# Fitting a nanobody to a charged surface of an ester cyclase

How do you grip a surface where acidic and basic side chains lie right beside hydrophobic ones? Covering a greasy patch pays, but pulling water off a neighbouring charge costs, unless that charge gets a partner. That was the problem posed by this largely helical site on an ester cyclase from Chloroflexota.

Here is the target: MSNQQYKTIVRRVNEEAFSADGDLSVIDEFVAADLVDHTAPPHLQHGNASLKELALIWRRAFPDLKVTVHDIVAEDDLVVIAWSGGGTHLGELMGIPPTGKSGWMSGITFNRMQDGRIVERWGNNDQVGLFIQLGLMPAPAAG

And here is the starting nanobody: DVQLQASGGGSVQAGGSLRLSCVASQNISSSNTMGWYRQVPGSQRERVALILDDLILYAGSVEGRFTISRDNAKNSIYLQMNNLKPEDSAVYYCRATLGETYWGQGTQVTVSS

Here is the predicted structure of the unmutated complex.
Amino acid sequence: MSNQQYKTIVRRVNEEAFSADGDLSVIDEFVAADLVDHTAPPHLQHGNASLKELALIWRRAFPDLKVTVHDIVAEDDLVVIAWSGGGTHLGELMGIPPTGKSGWMSGITFNRMQDGRIVERWGNNDQVGLFIQLGLMPAPAAG
Amino acid sequence: DVQLQASGGGSVQAGGSLRLSCVASQNISSSNTMGWYRQVPGSQRERVALILDDLILYAGSVEGRFTISRDNAKNSIYLQMNNLKPEDSAVYYCRATLGETYWGQGTQVTVSS
């Protein structure tokens, strides 16, 4: 499979799953049933069903959620995306009541590919920046 | 509800060809995924070919022998299967996604040596 095909798959999965109007069934097609997702909370790190549940958690918290992939690179079986996403915090997010405020965060996510499916995900995102924007925490000291 | 009607299966000698067709009961955009899966008894369904916009994928075991195509005017996809081998014998299913996953009824392909 070409690097361009891998990039198309990874972009489609991330933008569709984590946008409120996206098609979650792309996860069935392009994410392995035995996915390992190191970006997720411990109880959601295994299986493509867990990725769907994670997407639904974020969509419920932000009913206007949108994720956009800005940059994408691929080499061999590895695809790396730089993305941003956000919306209006109108629902519960992992025990946090809605704030009514808008916010966004950026992230970098690595995706390992096998046979046209994502089999492993890892990376970082700026949840602290999002929480500051939502008024859930003060800005940290410059460091 | 989307209904998918698969056809074109049958028996053929090794090295022969078959063409599978799948017709959807309503319009399916090229931005929706359609594809072909196959299943041998006792195994999971495996993806054979997929089409989504300009993205076309094949299983490694069929690449170069099978060709998927889409005719949007007829709400159809096709699988041209050339140089068939006995290991291609399976029930073939078409699949489409429109927010949910829809499956057609299987069509049997039998390749004799």
């Amino acid at each position: 499979m070409s690097n361009q095909q891998y990039k198309t798959i990874v972009r489609r999965v991330n933008e569709e799953a984590f946008s409120a109007d996206g098609d979650l069934s792309v996860i069935d097609e392009f994410v392995a049933a035995d996915l390992v997702d190191h970006t997720a909370p411990p109880h959601l790190q295994h299986g493509n069903a867990s990725l769907k549940e994670l997407a639904l958690i974020w969509r419920r918290a932000f009913p206007d959620l949108k994720v956009t992939v800005h940059d994408i690179v691929a080499e061999d079986d590895l695809v790396v995306i730089a993305w941003s996403g956000g919306g209006t915090h109108l629902g519960e997010l992992m025990g946090i009541p809605p704030t009514g405020k808008s916010g966004w965060m950026s992230g970098i996510t690595f995706n390992r590919m096998q046979d046209g499916r994502i089999v492993e995900r890892w990376g970082n995102n700026d949840q602290v920046g999002l929480f500051i924007q939502l008024g859930l925490m003060p800005a940290p000291a410059a460091g | 509800d989307v209904q998918l009607q698969a056809s074109g299966g049958g028996s053929v000698q090794a090295g022969g060809s078959l063409r599978l067709s799948c017709v959807a009961s309503q319009n399916i955009s090229s931005s929706n995924t359609m594809g072909w899966y196959r299943q041998v008894p006792g195994s999971q369904r495996e993806r054979v070919a997929l089409i989504l916009d300009d993205l076309i994928l094949y299983a490694g075991s069929v690449e170069g022998r099978f060709t998927i195509s889409r005719d949007n005017a007829k709400n159809s996809i096709y699988l041209q299967m050339n140089n068939l081998k006995p290991e291609d014998s399976a029930v073939y299913y078409c699949r489409a996604t429109l927010g949910e996953t829809y499956w057609g009824q299987g069509t049997q392909v039998t390749v004799s040596s």

Every structure and outcome you will meet was computed, and none was measured. Residues are numbered sequentially along each chain, without an antibody numbering scheme. Each design was made from the running best and compared with it.

## Thr101Ser

Let's begin in the nanobody's CDR3, where Thr101 only grazed the target's Ser25 and Asp28. Introduced into this binder, Thr101Ser was a predicted setback for binding. The model could not place the variant reliably. Serine keeps the hydroxyl, so perhaps threonine's branched shape helped support the loop.

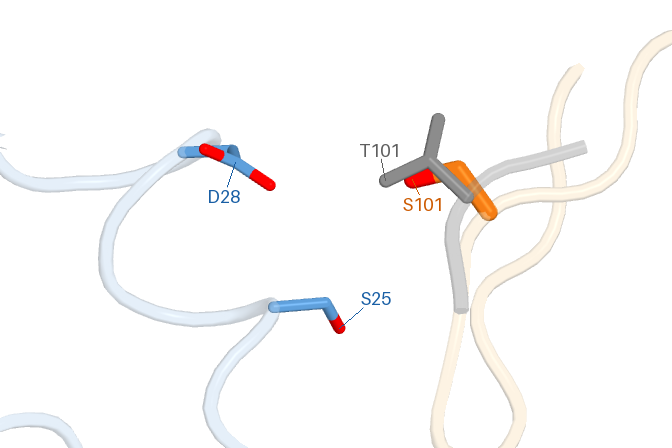
Thr101Ser is shown near the target's Ser25 and Asp28, with the old side chain gray, the new one orange and target residues blue. In every panel, a dashed line is a polar contact in that particular model; the text follows the consensus of the predictions, so the two can differ.

## Leu55Lys

In CDR2, Leu55 rested against the target's Gln5, Thr8 and Phe30. Leu55Lys, against the running best, was computed to be weaker. No dependable binding mode emerged, plausibly because a charged side chain makes a poor cover for an aromatic ring in a nonpolar patch.

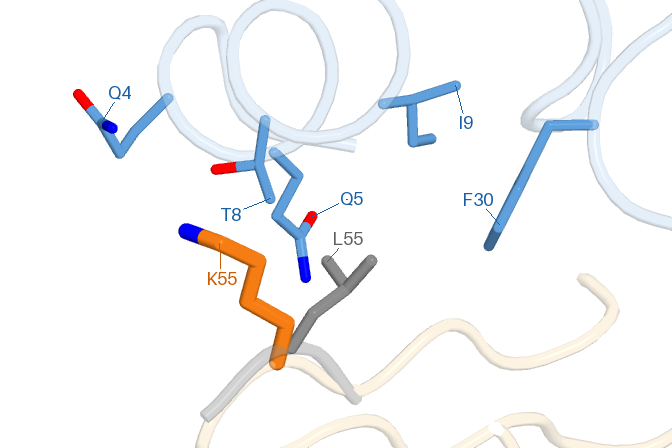
Leu55Lys is laid onto the earlier pose, beside the target's Gln5, Thr8, Ile9 and Phe30.

## Thr101Ile

Back to Thr101 and its glancing contact with the target's Ser25 and Asp28. Following Thr101Ile, predicted binding was essentially unaltered, and the starting design stayed. Isoleucine leaned on Asp28. It shares threonine's beta branch, which serine lacks, so shape may have mattered more here than the hydroxyl.

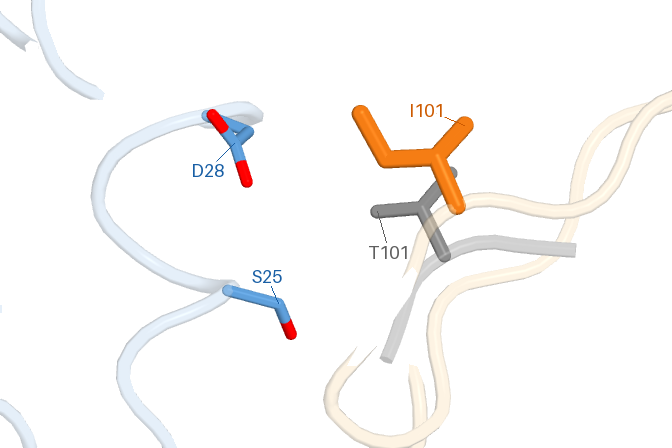
Thr101Ile is shown with the target's Ser25 and Asp28.

## Ser31Glu/Leu50Asp

Ser31, in CDR1, made a backbone hydrogen bond to the target's Arg12, while Leu50, in CDR2, lay against its Glu29 and Phe30. Together, these replacements were a predicted setback, with an uncertain pose. Aspartate beside Glu29 would bring like charges together, though we cannot separate its effect from the new glutamate's.

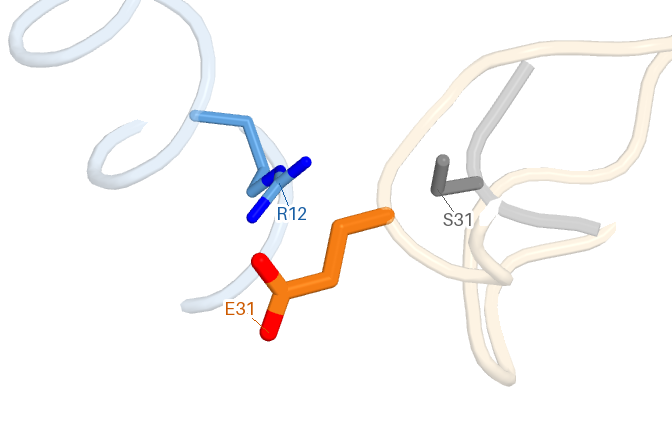
Ser31Glu is shown with the target's Arg12.

## Gly99Asp

Gly99, in CDR3, sat just within reach of the target's Asp23 and Ser25. Compared with the running best, Gly99Asp came out weaker in the prediction. Its placement was unresolved. Repulsion from Asp23 is one possible reason, and the loss of glycine's backbone freedom is another.

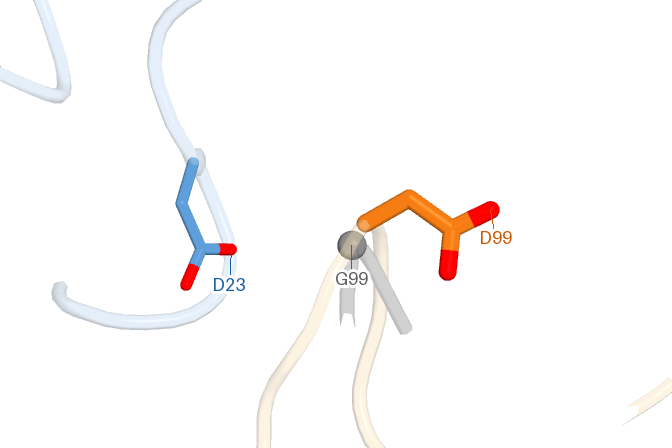
Gly99Asp is shown with the target's Asp23.

## Ser31His/Thr33Asn

Now consider a pair in CDR1, where Ser31's backbone bonded to the target's Arg12 and Thr33 pressed on its Glu29. Following Ser31His/Thr33Asn, modelled binding was reduced. There was no trustworthy pose to inspect, and either replacement could have been responsible.

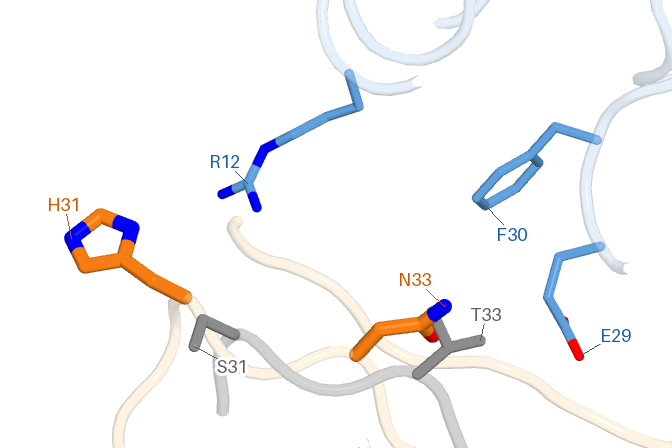
Ser31His/Thr33Asn is shown with the target's Arg12, Glu29 and Phe30.

## Ser31His/Thr97Gly

Here the same replacement of Ser31, the backbone partner of the target's Arg12, came with one at Thr97, which lay against the target's Ser25 from CDR3. The pair was a large predicted improvement and became the running best.

His31 packed against Arg12 and hydrogen-bonded to both Arg12 and Glu16, while Gly97 only brushed Asp23 and Ser25. Histidine's longer polar reach may have helped, as may the room left by glycine, but this design cannot apportion the credit.

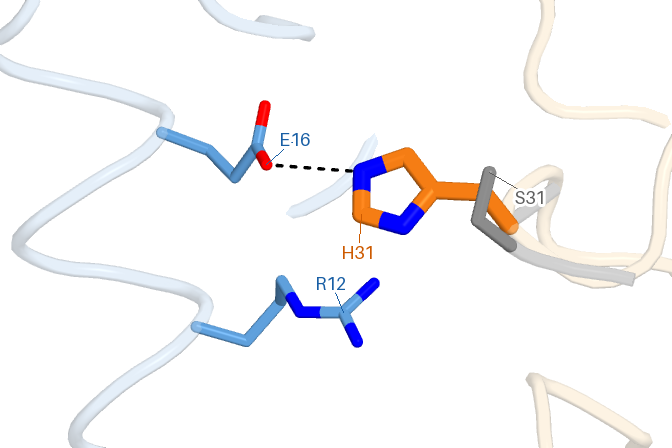
Ser31His is shown with the target's Arg12 and Glu16.

## Asn32Ser/Arg95Lys

Asn32, in CDR1, hardly met the target's Asp23. Arg95, in CDR3, packed and formed a salt bridge with the target's Glu29, and hydrogen-bonded to the backbone of its Ser25. Against the new running best, Asn32Ser/Arg95Lys was computed to be far weaker, with no reliable pose. Lysine keeps the charge but lacks arginine's broad, flat bonding group. That may have mattered, although Asn32 changed too.

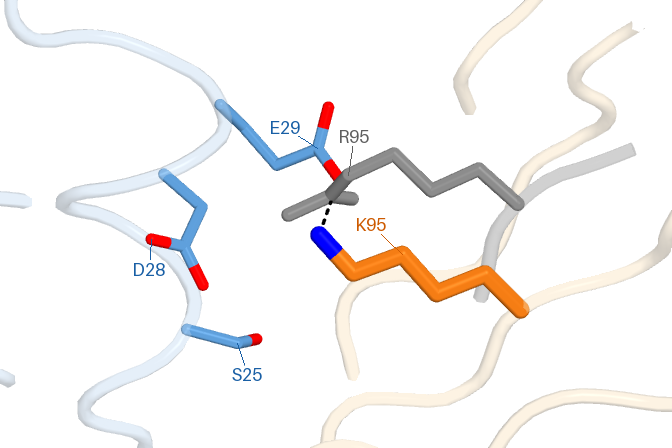
Arg95Lys is shown with the target's Ser25, Asp28 and Glu29.

## Gly97Val

Gly97 had only slight contact with the target's Asp23 and Ser25. Following Gly97Val, predicted binding was sharply reduced, and the model settled on no convincing arrangement. Valine is about the size of the original threonine, which suggests that removing bulk here had contributed to the earlier gain.

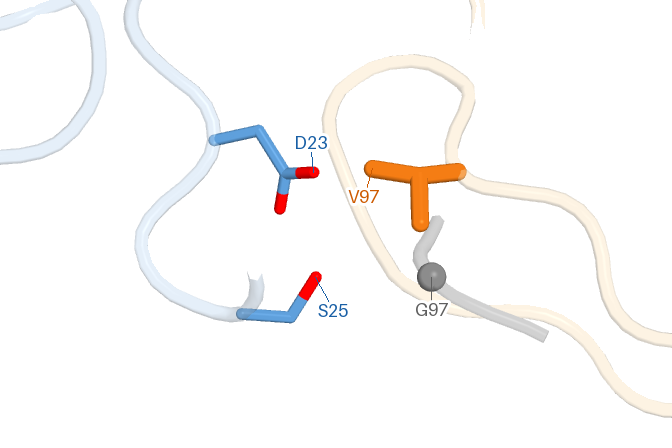
Gly97Val is shown with the target's Asp23 and Ser25.

## Leu50Lys

Leu50 still lay across the target's Glu29 and Phe30. Introduced alone, Leu50Lys was a major predicted setback that left the pose in doubt. You might expect lysine to pair with Glu29, but the nanobody's Arg47 and Arg95 already did so. Another positive charge probably offered little in exchange for leucine's hydrophobic contact.

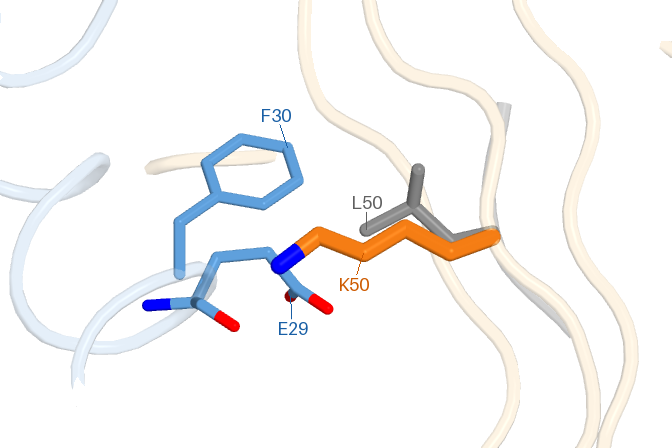
Leu50Lys is laid onto the earlier pose, beside the target's Glu29 and Phe30.

## Thr33Ser

Thr33 pressed against the target's Glu29. Set against the running best, Thr33Ser was predicted to be stronger, and it was carried forward. Serine scarcely reached Glu29, so the gain came with less contact. Removing a methyl group may have eased crowding around a carboxylate that already had several partners.

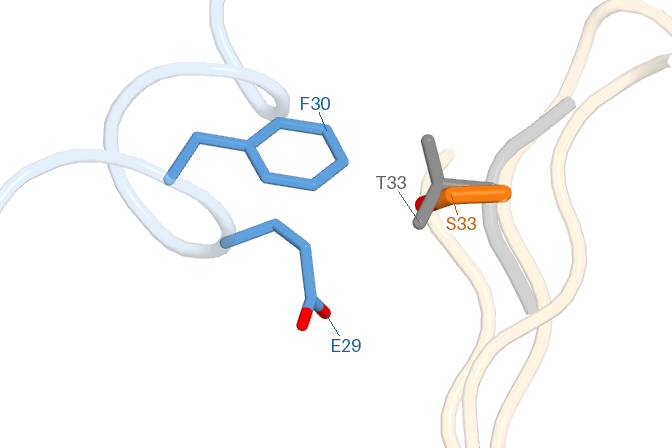
Thr33Ser is shown with the target's Glu29 and Phe30.

## Ser33Asn/Leu50Phe

Ser33 now skimmed the target's Glu29, and Leu50 covered both Glu29 and Phe30. Following Ser33Asn/Leu50Phe, computed binding was greatly reduced.

Asn33 hydrogen-bonded to the target's Ser25, and Phe50 touched Phe30 but not Glu29. Elsewhere, the nanobody's Leu55 lost Phe30, and its Gly99 lost a backbone-to-backbone hydrogen bond with Ser25. One or both larger side chains seem to have pushed the interface out of register.

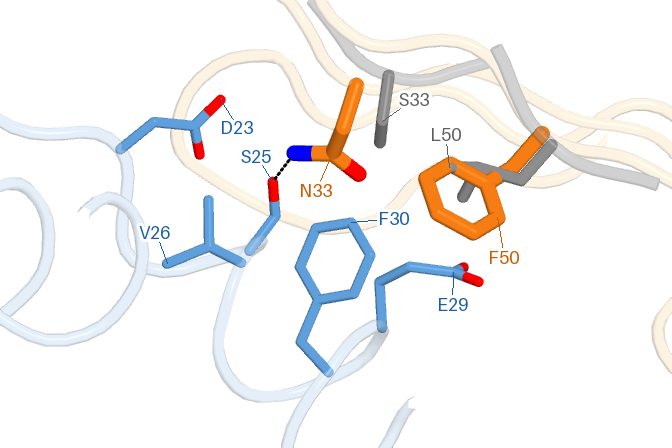
Ser33Asn/Leu50Phe is shown with the target's Asp23, Ser25, Glu29 and Phe30.

## Leu57Tyr

Leu57, in CDR2, sat against the target's Met1 and Gln5. In this binder, Leu57Tyr was a setback for predicted binding. Tyrosine kept Met1 but gave up Gln5, while the nanobody's Leu55 lost Phe30 and its Arg95 lost the bond to Ser25's backbone. The bigger ring may have shifted how the whole nanobody sat.

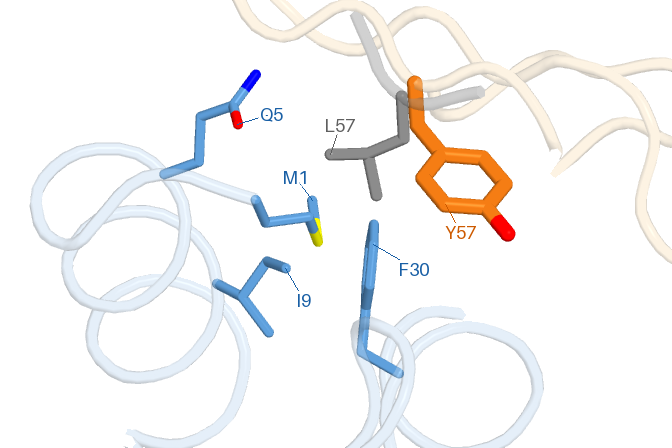
Leu57Tyr is shown with the target's Met1, Gln5, Ile9 and Phe30.

## Leu50Val

We return to Leu50, over the target's Glu29 and Phe30. Relative to the running best, Leu50Val was modelled as stronger, and it took over that role.

Valine kept both contacts, and the nanobody's framework gained packing, with Tyr37 against Glu29 and Arg47 against the target's Arg117. A shorter hydrophobic side chain probably let the surfaces settle closer, which would also fit the result with the design containing phenylalanine.

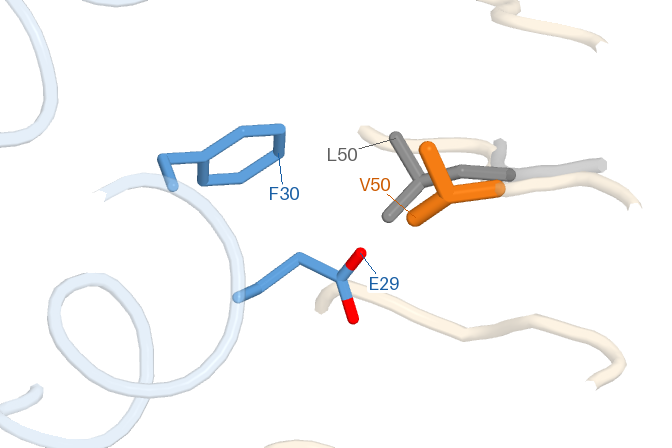
Leu50Val is shown with the target's Glu29 and Phe30.

## Gly97Ser

Gly97 remained at the fringe of the target's Asp23 and Ser25. Following Gly97Ser, predicted binding was reduced. Serine added packing against Ser25, much as the original threonine had, yet the design gained nothing by it. Even a small side chain appeared to cost space or backbone freedom.

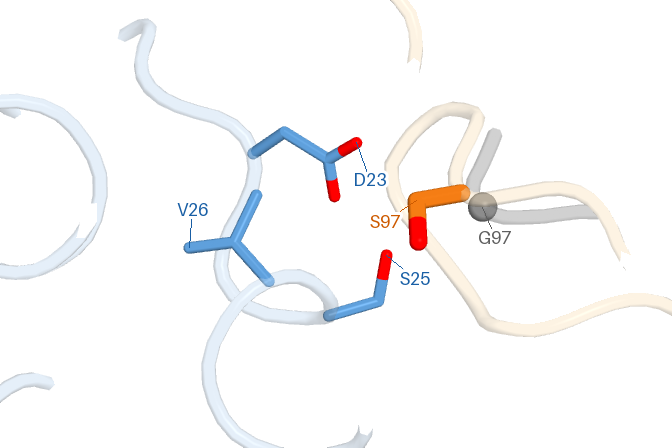
Gly97Ser is shown with the target's Asp23, Ser25 and Val26.

## Arg95Met/Gly97Trp

Arg95 linked the target's Glu29 to its Ser25 backbone, while Gly97 lightly touched Asp23 and Ser25. Introduced together, these replacements were a severe predicted setback, and no credible pose was found. Methionine cannot form a salt bridge, and tryptophan probably overfilled the space. Either could account for the loss.

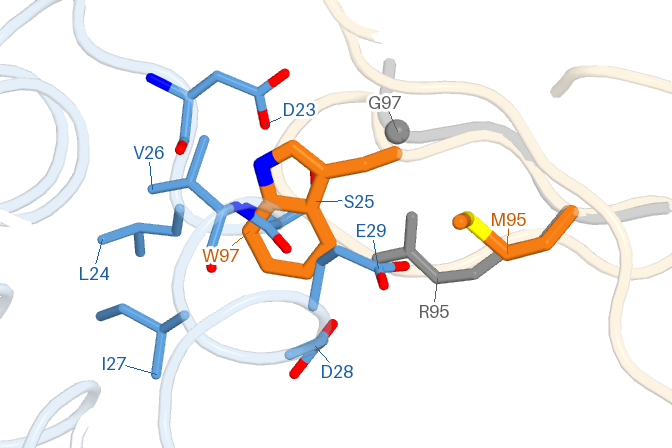
Arg95Met/Gly97Trp is laid onto the earlier pose, beside the target's stretch from Asp23 to Glu29.

## Arg95Leu/Gly97Ser

The same positions changed again, Arg95 with its bonds to the target's Glu29 and Ser25, and Gly97 with its faint contacts. Versus the running best, Arg95Leu/Gly97Ser was computed to be much weaker, and its placement was doubtful. Serine alone had cost less, so the further drop points to the loss of arginine.

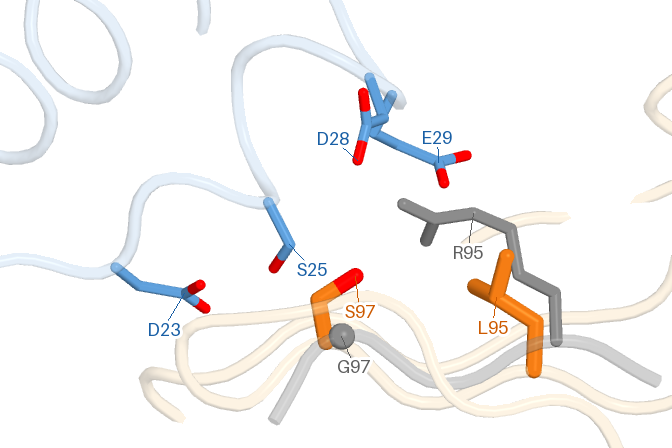
Arg95Leu/Gly97Ser is shown with the target's Asp23, Ser25, Asp28 and Glu29.

## Gly97Leu/Leu98Gly

Gly97 and its CDR3 neighbour Leu98 both just reached the target's Asp23 and Ser25. After they traded side chains, predicted binding fell steeply.

Leu97 packed against Ser25 and Glu29, while Gly98 stayed marginal. The nanobody's Leu55, Leu57 and Arg95 even gained contacts with the target's Thr8, Gln5 and Asp28, respectively. These additions do not explain the loss, although it agrees with the other designs that put bulk at position 97.

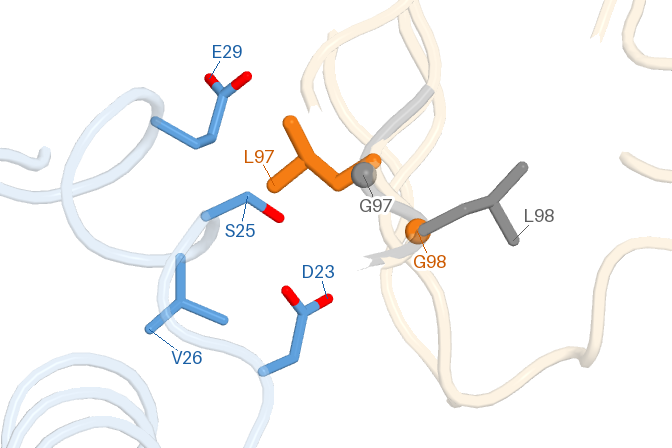
Gly97Leu/Leu98Gly is shown with the target's Asp23, Ser25, Val26 and Glu29.

## The complex as a whole

The best design overall carried Ser31His/Thr33Ser/Leu50Val/Thr97Gly. It was predicted to bind far better than the start, with a confidently modelled interface.

Here is its sequence: DVQLQASGGGSVQAGGSLRLSCVASQNISSHNSMGWYRQVPGSQRERVAVILDDLILYAGSVEGRFTISRDNAKNSIYLQMNNLKPEDSAVYYCRAGLGETYWGQGTQVTVSS

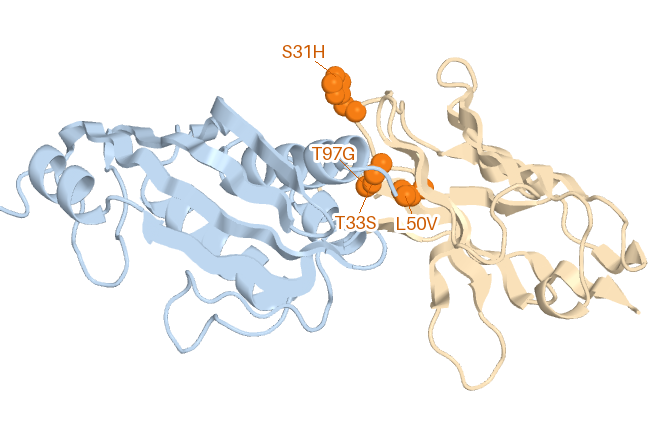
The final complex is shown with the target pale blue, the nanobody pale orange and the side chains that differ from the start as orange spheres.

So what does this target want? The predictions favor a polar network around its Glu29, with salt bridges from the nanobody's Arg47 and Arg95 and a hydrogen bond from Tyr37. Arg95 was never replaced alone, but every design without it fared much worse. Next door, they favor aliphatic side chains, with the nanobody's Val50, Leu52 and Leu55 on the target's Phe30 and its Leu57 on Met1.

The target's Arg12 was held by a salt bridge from the nanobody's Asp53 and a backbone bond from His31. That histidine's own contribution remains uncertain, since it was never isolated and its bond to Glu16 was absent from the final model. Along the target's acidic edge, the nanobody's Gly99 bonded to Asp23 and its Thr101 to Asp28, with a beta-branched residue apparently preferred at 101.

Above all, the predictions favor leaving room, with serine at nanobody position 33, valine at 50 and glycine at 97. They argue against lysine at 50 or 55, aspartate at 99, tyrosine at 57 and added bulk at 97. On this surface, a smaller side chain often did more for predicted binding than an extra contact.